# A nanobody against a Paenibacillaceae phage lipoprotein

The target was a phage lipoprotein from Paenibacillaceae, possibly just one domain of it. The binding site combined an aromatic-rich loop with a neighbouring stretch of strand and loop, and the binder was a 118-residue nanobody.

Target sequence: MGKKTLQFIVTLGLLGSLLAGCSSGNNGSNEEIKQLKQEIAALKEENEKLKQANGPESEEHEAAEKEALAEEPEQTPEPDSGLAAELNKAVTIADFAEFTVTGTKFAKIVKPSKPGTFYTYYEAKEPDTTYLAITIKLKSLLESGKSADRFADVTVKYNDKYEYNTFSTIEDQGGADFTYTNITSIEPLKTATLLYLAEVPTEVETGTSPLKAVISMNDKEYELIIR

Starting nanobody: QVQLVEYGGGSVQAGGYLRLSCVASGSTISLYLMGWYRQAPGKERELVASINYRLITNYADSVKGRFTISRDNAKNTVYLQMNSLKPEDTAVYYCAAKHALSTDYVYWGQGTQVTVSS

This is the structural model for those sequences.
């Protein structure tokens, strides 16, 4: 009866390959297959959400992802709000994360900080838009790995009226490239550099109206005054 | 590890078109950043176009509006449609691949020649 865990060398695989990025499941290949299917579904869902948030010409995402689902419980506790984040000042959320906003920057093209030979970058495609990039250095204080896309949600508020969603990306290889937050884990006590990108009208960059970011993390909301 | 082979190069007059393909083997490309580079004689290799696994595309300014990159993961293939070709597009075109999760190595094809005559 001593059925010990089969060790599979787990590497991210395609749907046709039985390869997984994790194999610490206990029920053998059924758990690996379940995790792979969840990861594939998450990648597909993130691709659709990324296109909706960052794909200006793709109208199909507006229709496909937009739908109201009435949820029964009105939500339990409201997030703590009115907290402040300040540029280059660390914030500690006990037993969850330590984060520091290290930069806010407008750029038509957002590149990794030390670009390598071949790298991912993000270009605002519409002529009257730009990216607002909010850089957050985040250290996990959790006891296990957590997907990088599940630490925070960031939105941008312009003139206390207009709201823009962000999508996230994460630096890899010391800033030589960007990889993807929904397939990258931040391990306990490790630090990552996350960028949150909002495509905004150029007026948001060139104007003088109030501009802030709302950083939602672990049921808390932090406001960062950008201008 | 992935191997890349380019097809579809050739000679064409200015104003013409070509379609390049890059067929990958050894691994599927579904989680790869894919790209086309070109190198003219005496010049450095430069990025022409890229497409990530979520279909986000980027183009060099010199080819925007004329070239279109696309991918077909089921055929393990990346394409470059080149329209309105100009003599300055003359170069060897290389396919490049970089895995989304292992970003420290770039795979290159051997290249295909494109020649645009006036």
């Amino acid at each position: 009866m001593g059925k010990k865990t089969l060790q599979f060398i787990v590497t991210l695989g395609l749907l046709g390959s039985l390869l997984a990025g994790c194999s610490s499941g206990n029920n053998g290949s059924n758990e690996e297959i379940k995790q792979l299917k969840q990861e594939i579904a998450a990648l597909k869902e993130e691709n659709e959400k990324l296109k909706q948030a960052n794909g200006p010409e793709s109208e199909e995402h507006e229709a496909a992802e937009k739908e109201a689902l009435a949820e029964e419980p009105e939500q339990t506790p409201e997030p703590d709000s009115g907290l402040a984040a300040e540029l280059n000042k660390a914030v500690t959320i006990a037993d969850f994360a330590e984060f520091t906003v290290t930069g806010t920057k407008f750029a038509k093209i957002v590149k990794p900080s030390k670009p390598g030979t071949f790298y991912t970058y993000y270009e605002a495609k519409e002529p009257d838009t730009t990216y607002l990039a909010i850089t957050i250095k985040l250290k996990s204080l959790l006891e296990s790995g957590k997907s990088a896309d599940r630490f925070a949600d960031v939105t941008v508020k312009y003139n206390d009226k207009y709201e823009y969603n962000t999508f996230s990306t994460i630096e890899d290889q010391g800033g030589a490239d960007f990889t993807y937050t929904n397939i990258t884990s931040i391990e306990p006590l490790k630090t990552a550099t996350l960028l949150y990108l909002a495509e905004v009208p150029t007026e948001v960059e060139t104007g003088t109206s109030p501009l802030k970011a709302v950083i939602s993390m672990n049921d808390k909301e932090y406001e960062l005054i950008i201008r | 590890q992935v191997q890349l082979v380019e097809y579809g190069g050739g000679s064409v007059q200015a104003g013409g078109y070509l379609r390049l393909s890059c067929v990958a083997s050894g691994s599927t490309i579904s989680l790869y950043l894919m790209g086309w580079y070109r190198q003219a004689p005496g010049k450095e290799r430069e990025l022409v176009a890229s497409i990530n696994y979520r279909l986000i595309t980027n183009y060099a300014d010199s080819v925007k509006g004329r070239f279109t990159i696309s991918r077909d993961n089921a055929k393990n293939t990346v394409y470059l449609q080149m329209n309105s070709l100009k003599p300055e597009d003359t170069a060897v075109y290389y396919c490049a691949a970089k895995h989304a999760l292992s970003t420290d190595y770039v795979y290159w094809g051997q290249g295909t020649q494109v020649t645009v005559s006036s």

Numbering is sequential along each chain rather than by an antibody scheme. In the starting model, nanobody framework and CDR residues surrounded target Phe118, and CDR2 followed the target from Tyr121 to Lys125. CDR2 and CDR3 also met target Tyr180 and Ile183.

All structures and changes in binding described here came from computation, with none measured at the bench. Each candidate was made from, and compared with, the best design so far, called the reference. Mutations are always in the nanobody.

## 1. Tyr53→Glu

The predicted effect of Tyr53→Glu was strongly negative. In CDR2, the tyrosine had rested against target Tyr180 and Ile183, and with glutamate no reliable complex emerged. A short, charged side chain was probably a poor partner for these largely nonpolar groups.

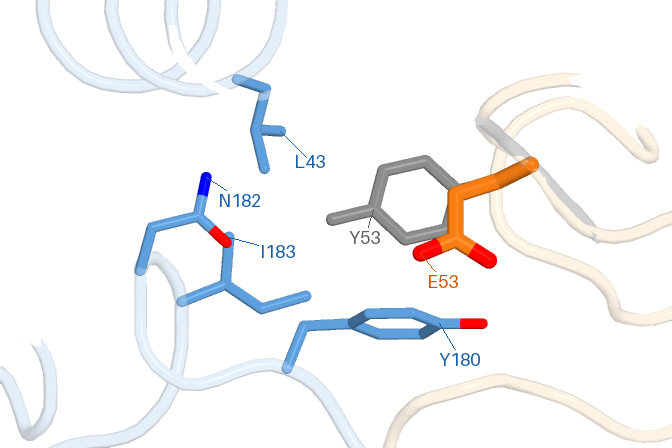
Tyr53→Glu near target Tyr180 and Ile183, with the old side chain gray, the new one orange and target residues blue. These views use one predicted model apiece and draw its polar contacts as dashes; only those that persist from model to model count as bonds in the text.

## 2. Ser50→Ile + Thr103→His

Ser50→Ile + Thr103→His made the modelled interaction much weaker. Ser50 of CDR2 had lain against target Phe118, while Thr103 of CDR3 only grazed target Asp172 and Gln173. The candidate could not be placed convincingly on the target. Both side chains grew, so crowding was plausible, but neither could be singled out.

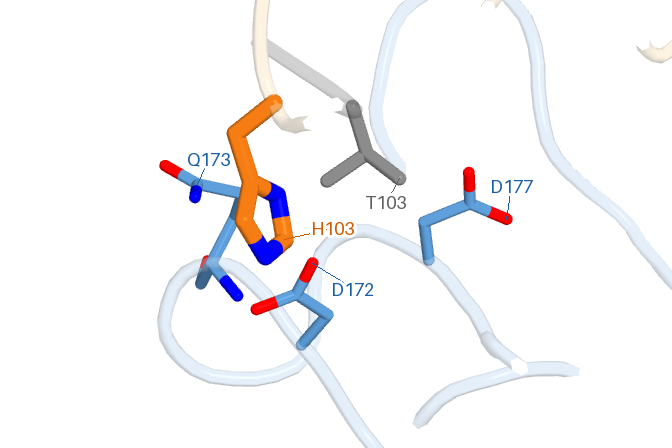
Thr103→His near target Asp172, Gln173 and Asp177.

## 3. Leu31→Ile

Leu31→Ile was predicted to be neutral. The CDR1 leucine had no consistent partner, whereas isoleucine reached target Ile183. However, the nanobody shifted and its framework Leu47 left target Tyr121, so one hydrophobic contact may have been traded for another. The starting design remained the reference.

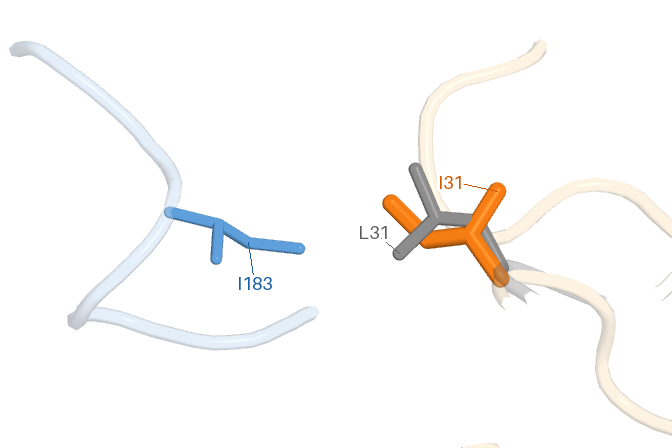
Leu31→Ile beside target Ile183.

## 4. Lys98→Met

With Lys98→Met, the modelled interaction became far weaker and no dependable binding arrangement was found. This CDR3 lysine had leaned on target Phe118, hydrogen-bonded to its backbone and formed a salt bridge with target Asp177. Methionine offers a similar greasy stem without the charged tip, which suggested that the amino group mattered.

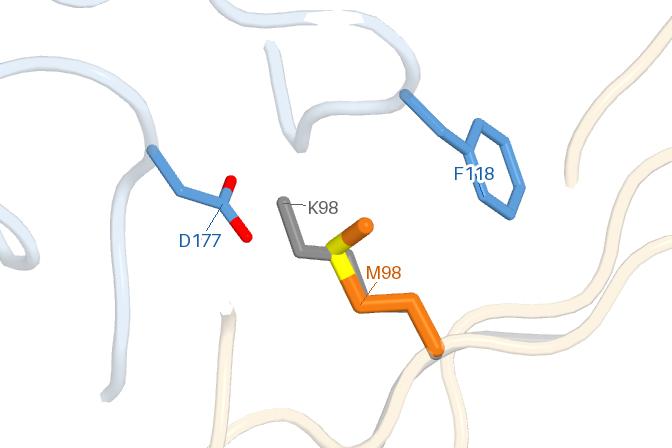
Lys98→Met with target Phe118 and Asp177.

## 5. Leu33→Trp

Leu33→Trp was predicted to be highly deleterious. Leu33 of CDR1 had nestled against target Phe118 and Tyr119, and the tryptophan version gave no credible complex. The indole was presumably too large for this space, however well its hydrophobicity suited the neighbours.

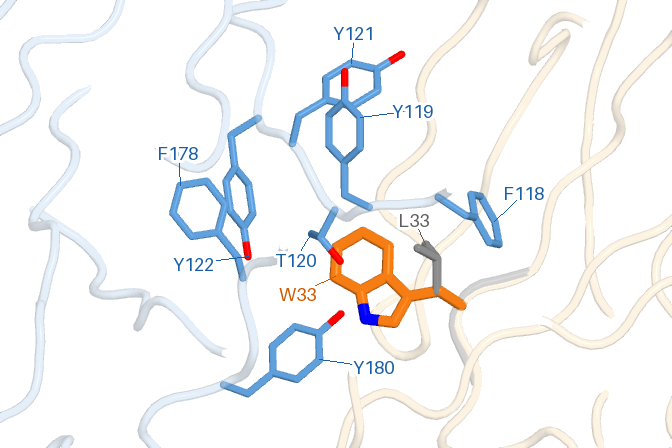
Leu33→Trp among target residues including Phe118, Tyr119 and Tyr180.

## 6. Thr103→Phe

For Thr103→Phe, the predicted effect was sharply negative, leaving the nanobody's placement uncertain. Threonine had only brushed target Asp172 and Gln173, so lost contacts explained little. A bulky ring may have fitted badly at this polar edge or disturbed CDR3, which would also be consistent with the histidine in candidate 2.

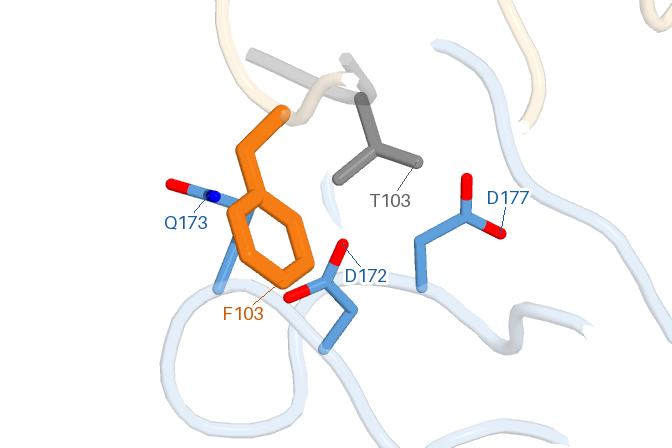
Thr103→Phe near target Asp172, Gln173 and Asp177.

## 7. Tyr53→His

The modelled interaction weakened greatly with Tyr53→His. No trustworthy arrangement replaced the one in which tyrosine met target Tyr180 and Ile183. Histidine is aromatic but smaller and more polar, so a ring alone seemed insufficient.

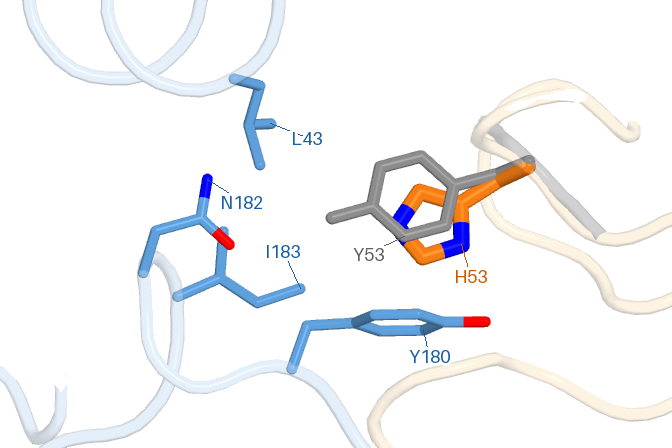
Tyr53→His near target Tyr180 and Ile183.

## 8. Tyr53→Arg

Tyr53→Arg was predicted to be severely deleterious and yielded no well-defined complex. Arginine has reach and can stack on rings, yet it did not stand in for tyrosine against target Tyr180 and Ile183. Together with the glutamate and histidine results, this pointed to a preference for a large, uncharged aromatic group.

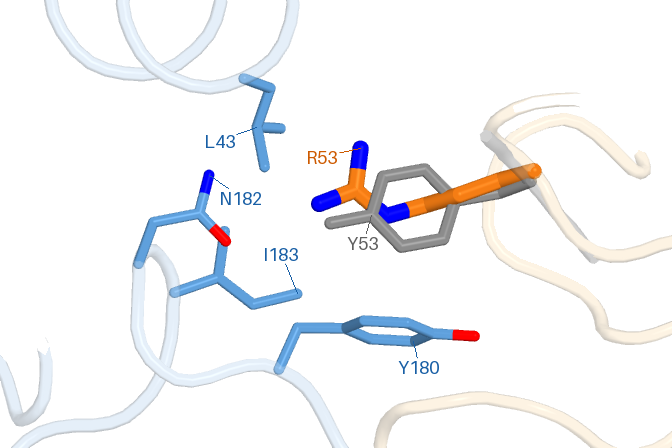
Tyr53→Arg near target Tyr180 and Ile183.

## 9. Arg54→Phe

The predicted effect of Arg54→Phe was positive. The CDR2 arginine had only skimmed target Tyr180 and Asn182, whereas phenylalanine settled against target Tyr180 and Ile40. The nanobody shifted, also bringing its Ile56 against target Leu15. Replacing a flexible, charged side chain with a ring probably covered nonpolar surface better. This candidate became the reference.

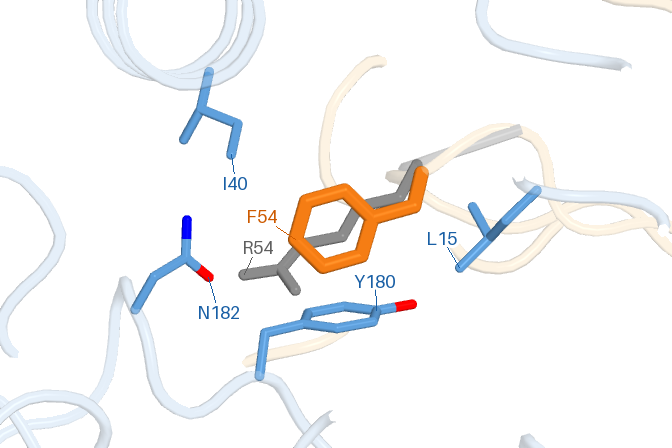
Arg54→Phe with target Leu15, Ile40, Tyr180 and Asn182.

## 10. Ala96→Ser

Ala96→Ser left the modelled interaction far weaker, with no convincing fit to the target. The alanine methyl, at the base of CDR3, had touched target Phe118. Serine adds only a hydroxyl, but burying a polar group without a partner can be costly, and that may have happened here.

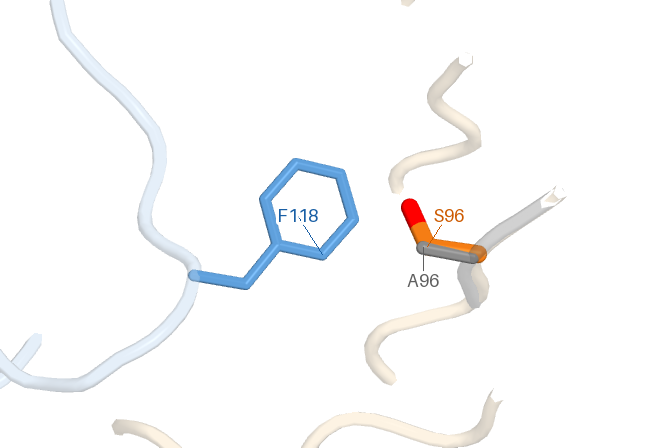
Ala96→Ser beside target Phe118.

## 11. Thr28→Ser + Leu101→Gln

Thr28→Ser + Leu101→Gln was predicted to be beneficial. Position 28 in CDR1 had no lasting target contact with either residue. In CDR3, glutamine kept the leucine's contact with target Ile183 and added a hydrogen bond to that residue's backbone. As the nanobody moved, its Leu47 gained target Phe118 and its Ile56 lost target Leu15.

The hydrogen bond was an attractive explanation, but neither mutation was tried alone. Both were carried into the new reference.

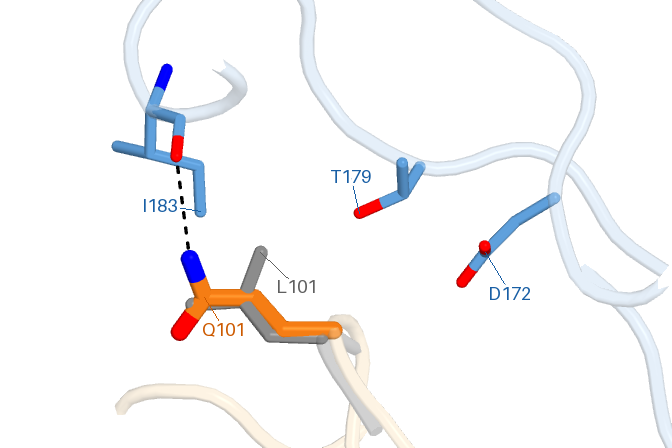
Leu101→Gln with target Asp172, Thr179 and Ile183.

## 12. Tyr59→Trp + Ala96→Lys

The predicted effect of Tyr59→Trp + Ala96→Lys was strongly negative, and no reliable complex was obtained. Tyr59 of CDR2 had made only glancing contact with target Tyr121, while Ala96 adjoined target Phe118. A long, charged residue at 96 was the likelier cause given the serine result, although the tryptophan could have contributed.

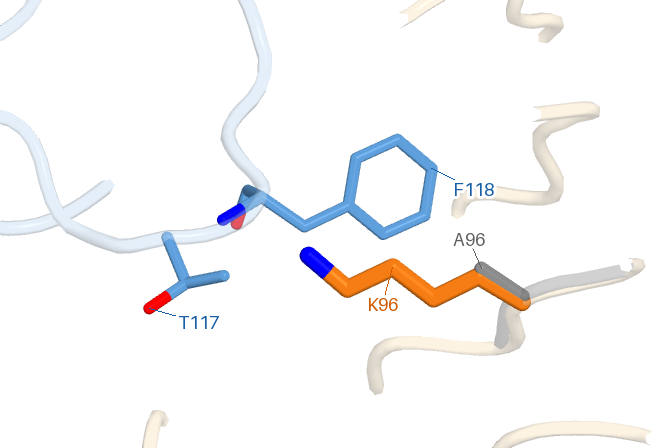
Ala96→Lys near target Thr117 and Phe118.

## 13. Val106→Thr

Val106→Thr left the modelled interaction essentially unchanged. The CDR3 valine had touched target Thr117 and Phe118, and the similarly shaped threonine kept only Phe118. In the shifted complex, nanobody Lys98 regained its hydrogen bond to the Phe118 backbone, while nanobody Leu47 lost contact with that residue. These changes may have cancelled out, and the reference kept valine.

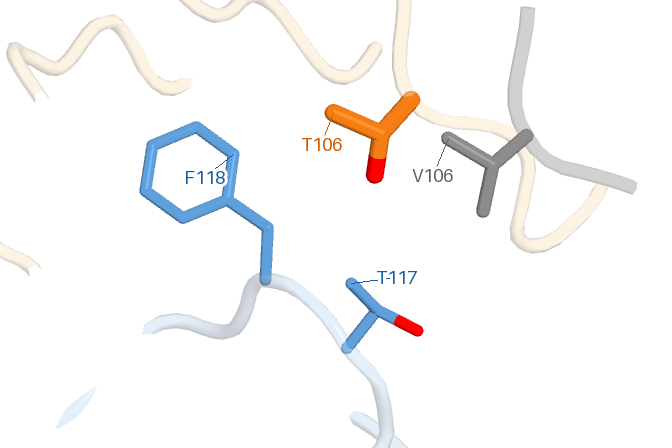
Val106→Thr beside target Thr117 and Phe118.

## 14. Ser27→Val

Ser27→Val was predicted to be deleterious. Neither residue at this CDR1 position engaged the target consistently, and the accompanying shift actually brought nanobody Tyr53 against target Ile183. The contacts did not account for the decline, and serine was retained.

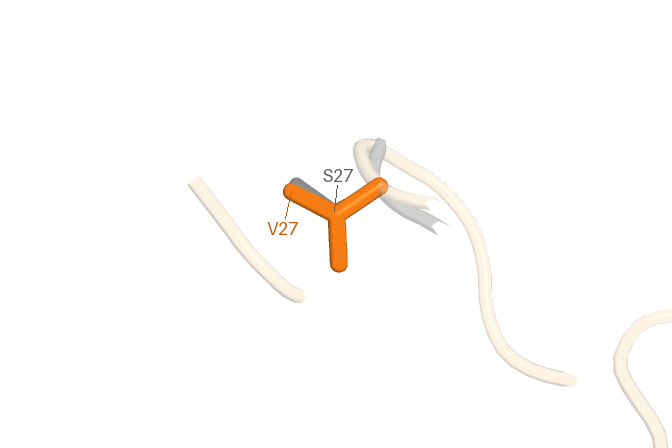
Ser27→Val, with no target residue close enough to be drawn.

## 15. Leu31→Ile

On the current reference, the predicted effect of Leu31→Ile was negligible. Isoleucine turned a marginal contact with target Ile183 into a fuller one, but the nanobody moved and its Leu47 came away from target Phe118. This resembled the trade in candidate 3, and the mutation was not kept.

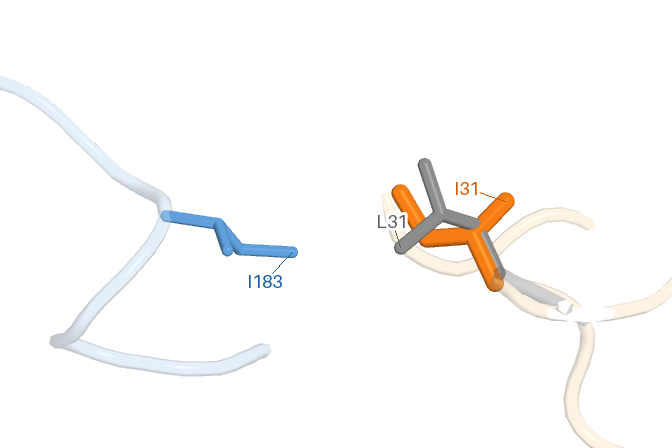
Leu31→Ile next to target Ile183.

## 16. Leu55→Ser

The modelled interaction got stronger with Leu55→Ser. Neither side chain at this CDR2 position held a persistent target contact, so although the nanobody shifted, the contacts offered no explanation. Serine may have suited an exposed loop position better than leucine. The candidate became the reference.

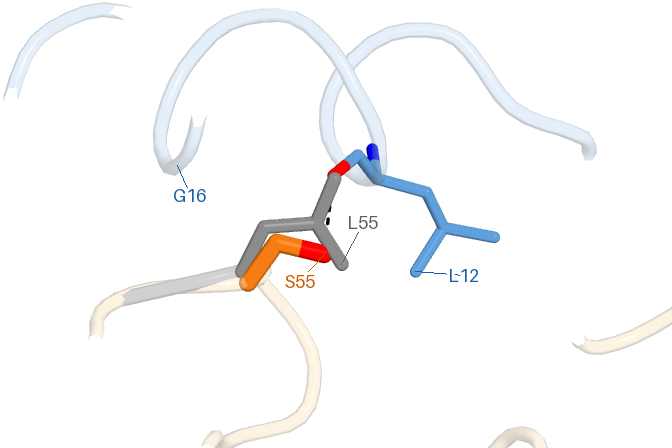
Leu55→Ser near target Leu12 and Gly16.

## 17. Phe54→Tyr + Asn58→Phe

Phe54→Tyr + Asn58→Phe was predicted to be very deleterious, giving no credible bound arrangement. In the reference, Phe54 lay against target Tyr180 and Asn182. Asn58, also in CDR2, touched target Tyr121 and hydrogen-bonded to its backbone and to target Lys125. Phenylalanine cannot reproduce an amide's hydrogen bonds, a plausible cause, but the added hydroxyl at 54 was not tested separately.

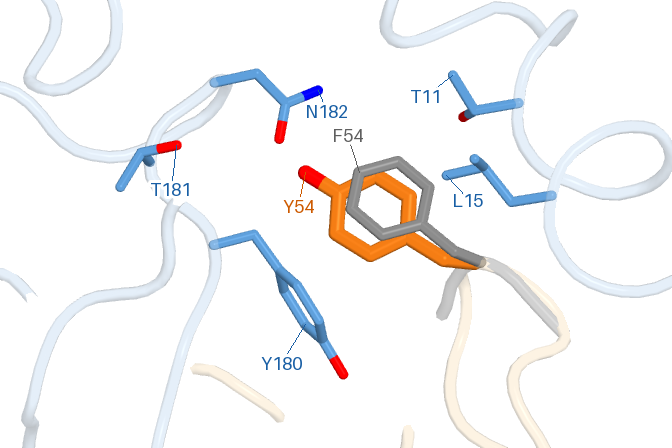
Phe54→Tyr near target Tyr180, Thr181 and Asn182.

## The final design

Candidate 16 was the best overall, carrying Thr28→Ser + Arg54→Phe + Leu55→Ser + Leu101→Gln. Its predicted binding was far stronger than that of the starting nanobody, and its interface was modelled with confidence.

Final nanobody: QVQLVEYGGGSVQAGGYLRLSCVASGSSISLYLMGWYRQAPGKERELVASINYFSITNYADSVKGRFTISRDNAKNTVYLQMNSLKPEDTAVYYCAAKHAQSTDYVYWGQGTQVTVSS

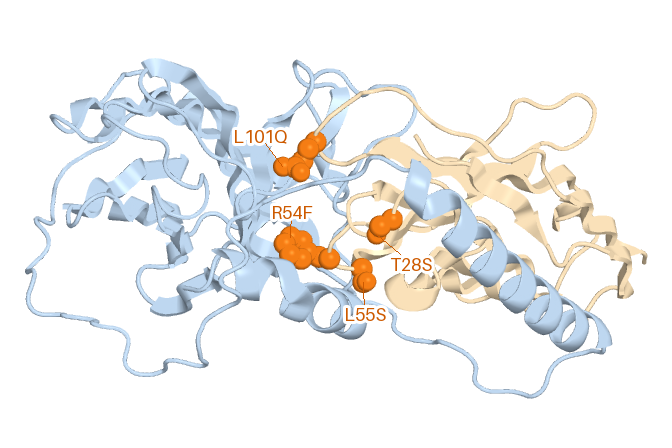
The final complex, with the target pale blue, the nanobody pale orange and side chains that differ from the start as orange spheres.

## What this target wants from a binder

The predictions favored a snug enclosure for target Phe118, formed by nanobody Leu33, Tyr37, Ser50, Ala96, Lys98 and Val106. Within it they preferred a medium aliphatic residue at 33, a small nonpolar one at 96, and lysine at 98 to pair with target Asp177. Position 106 tolerated threonine.

Around target Tyr180 and Ile183, they favored uncharged aromatics at nanobody positions 53 and 54. Glutamine at 101 could both touch target Ile183 and bond to its backbone, although its benefit was never isolated. The final model also held hydrogen bonds from nanobody Tyr37, Thr57, Asn58 and Ala100, and a salt bridge between nanobody Lys64 and target Glu123. Away from the contacts, serine was preferred at 27 and 55, for unclear reasons.

The predictions argued against tryptophan at 33, polar residues at 96, removing the charge at 98, charged residues or histidine at 53, and a bulky ring at 103. Larger hydrophobic residues at 50 and 58 were suspect too, but appeared only alongside other mutations.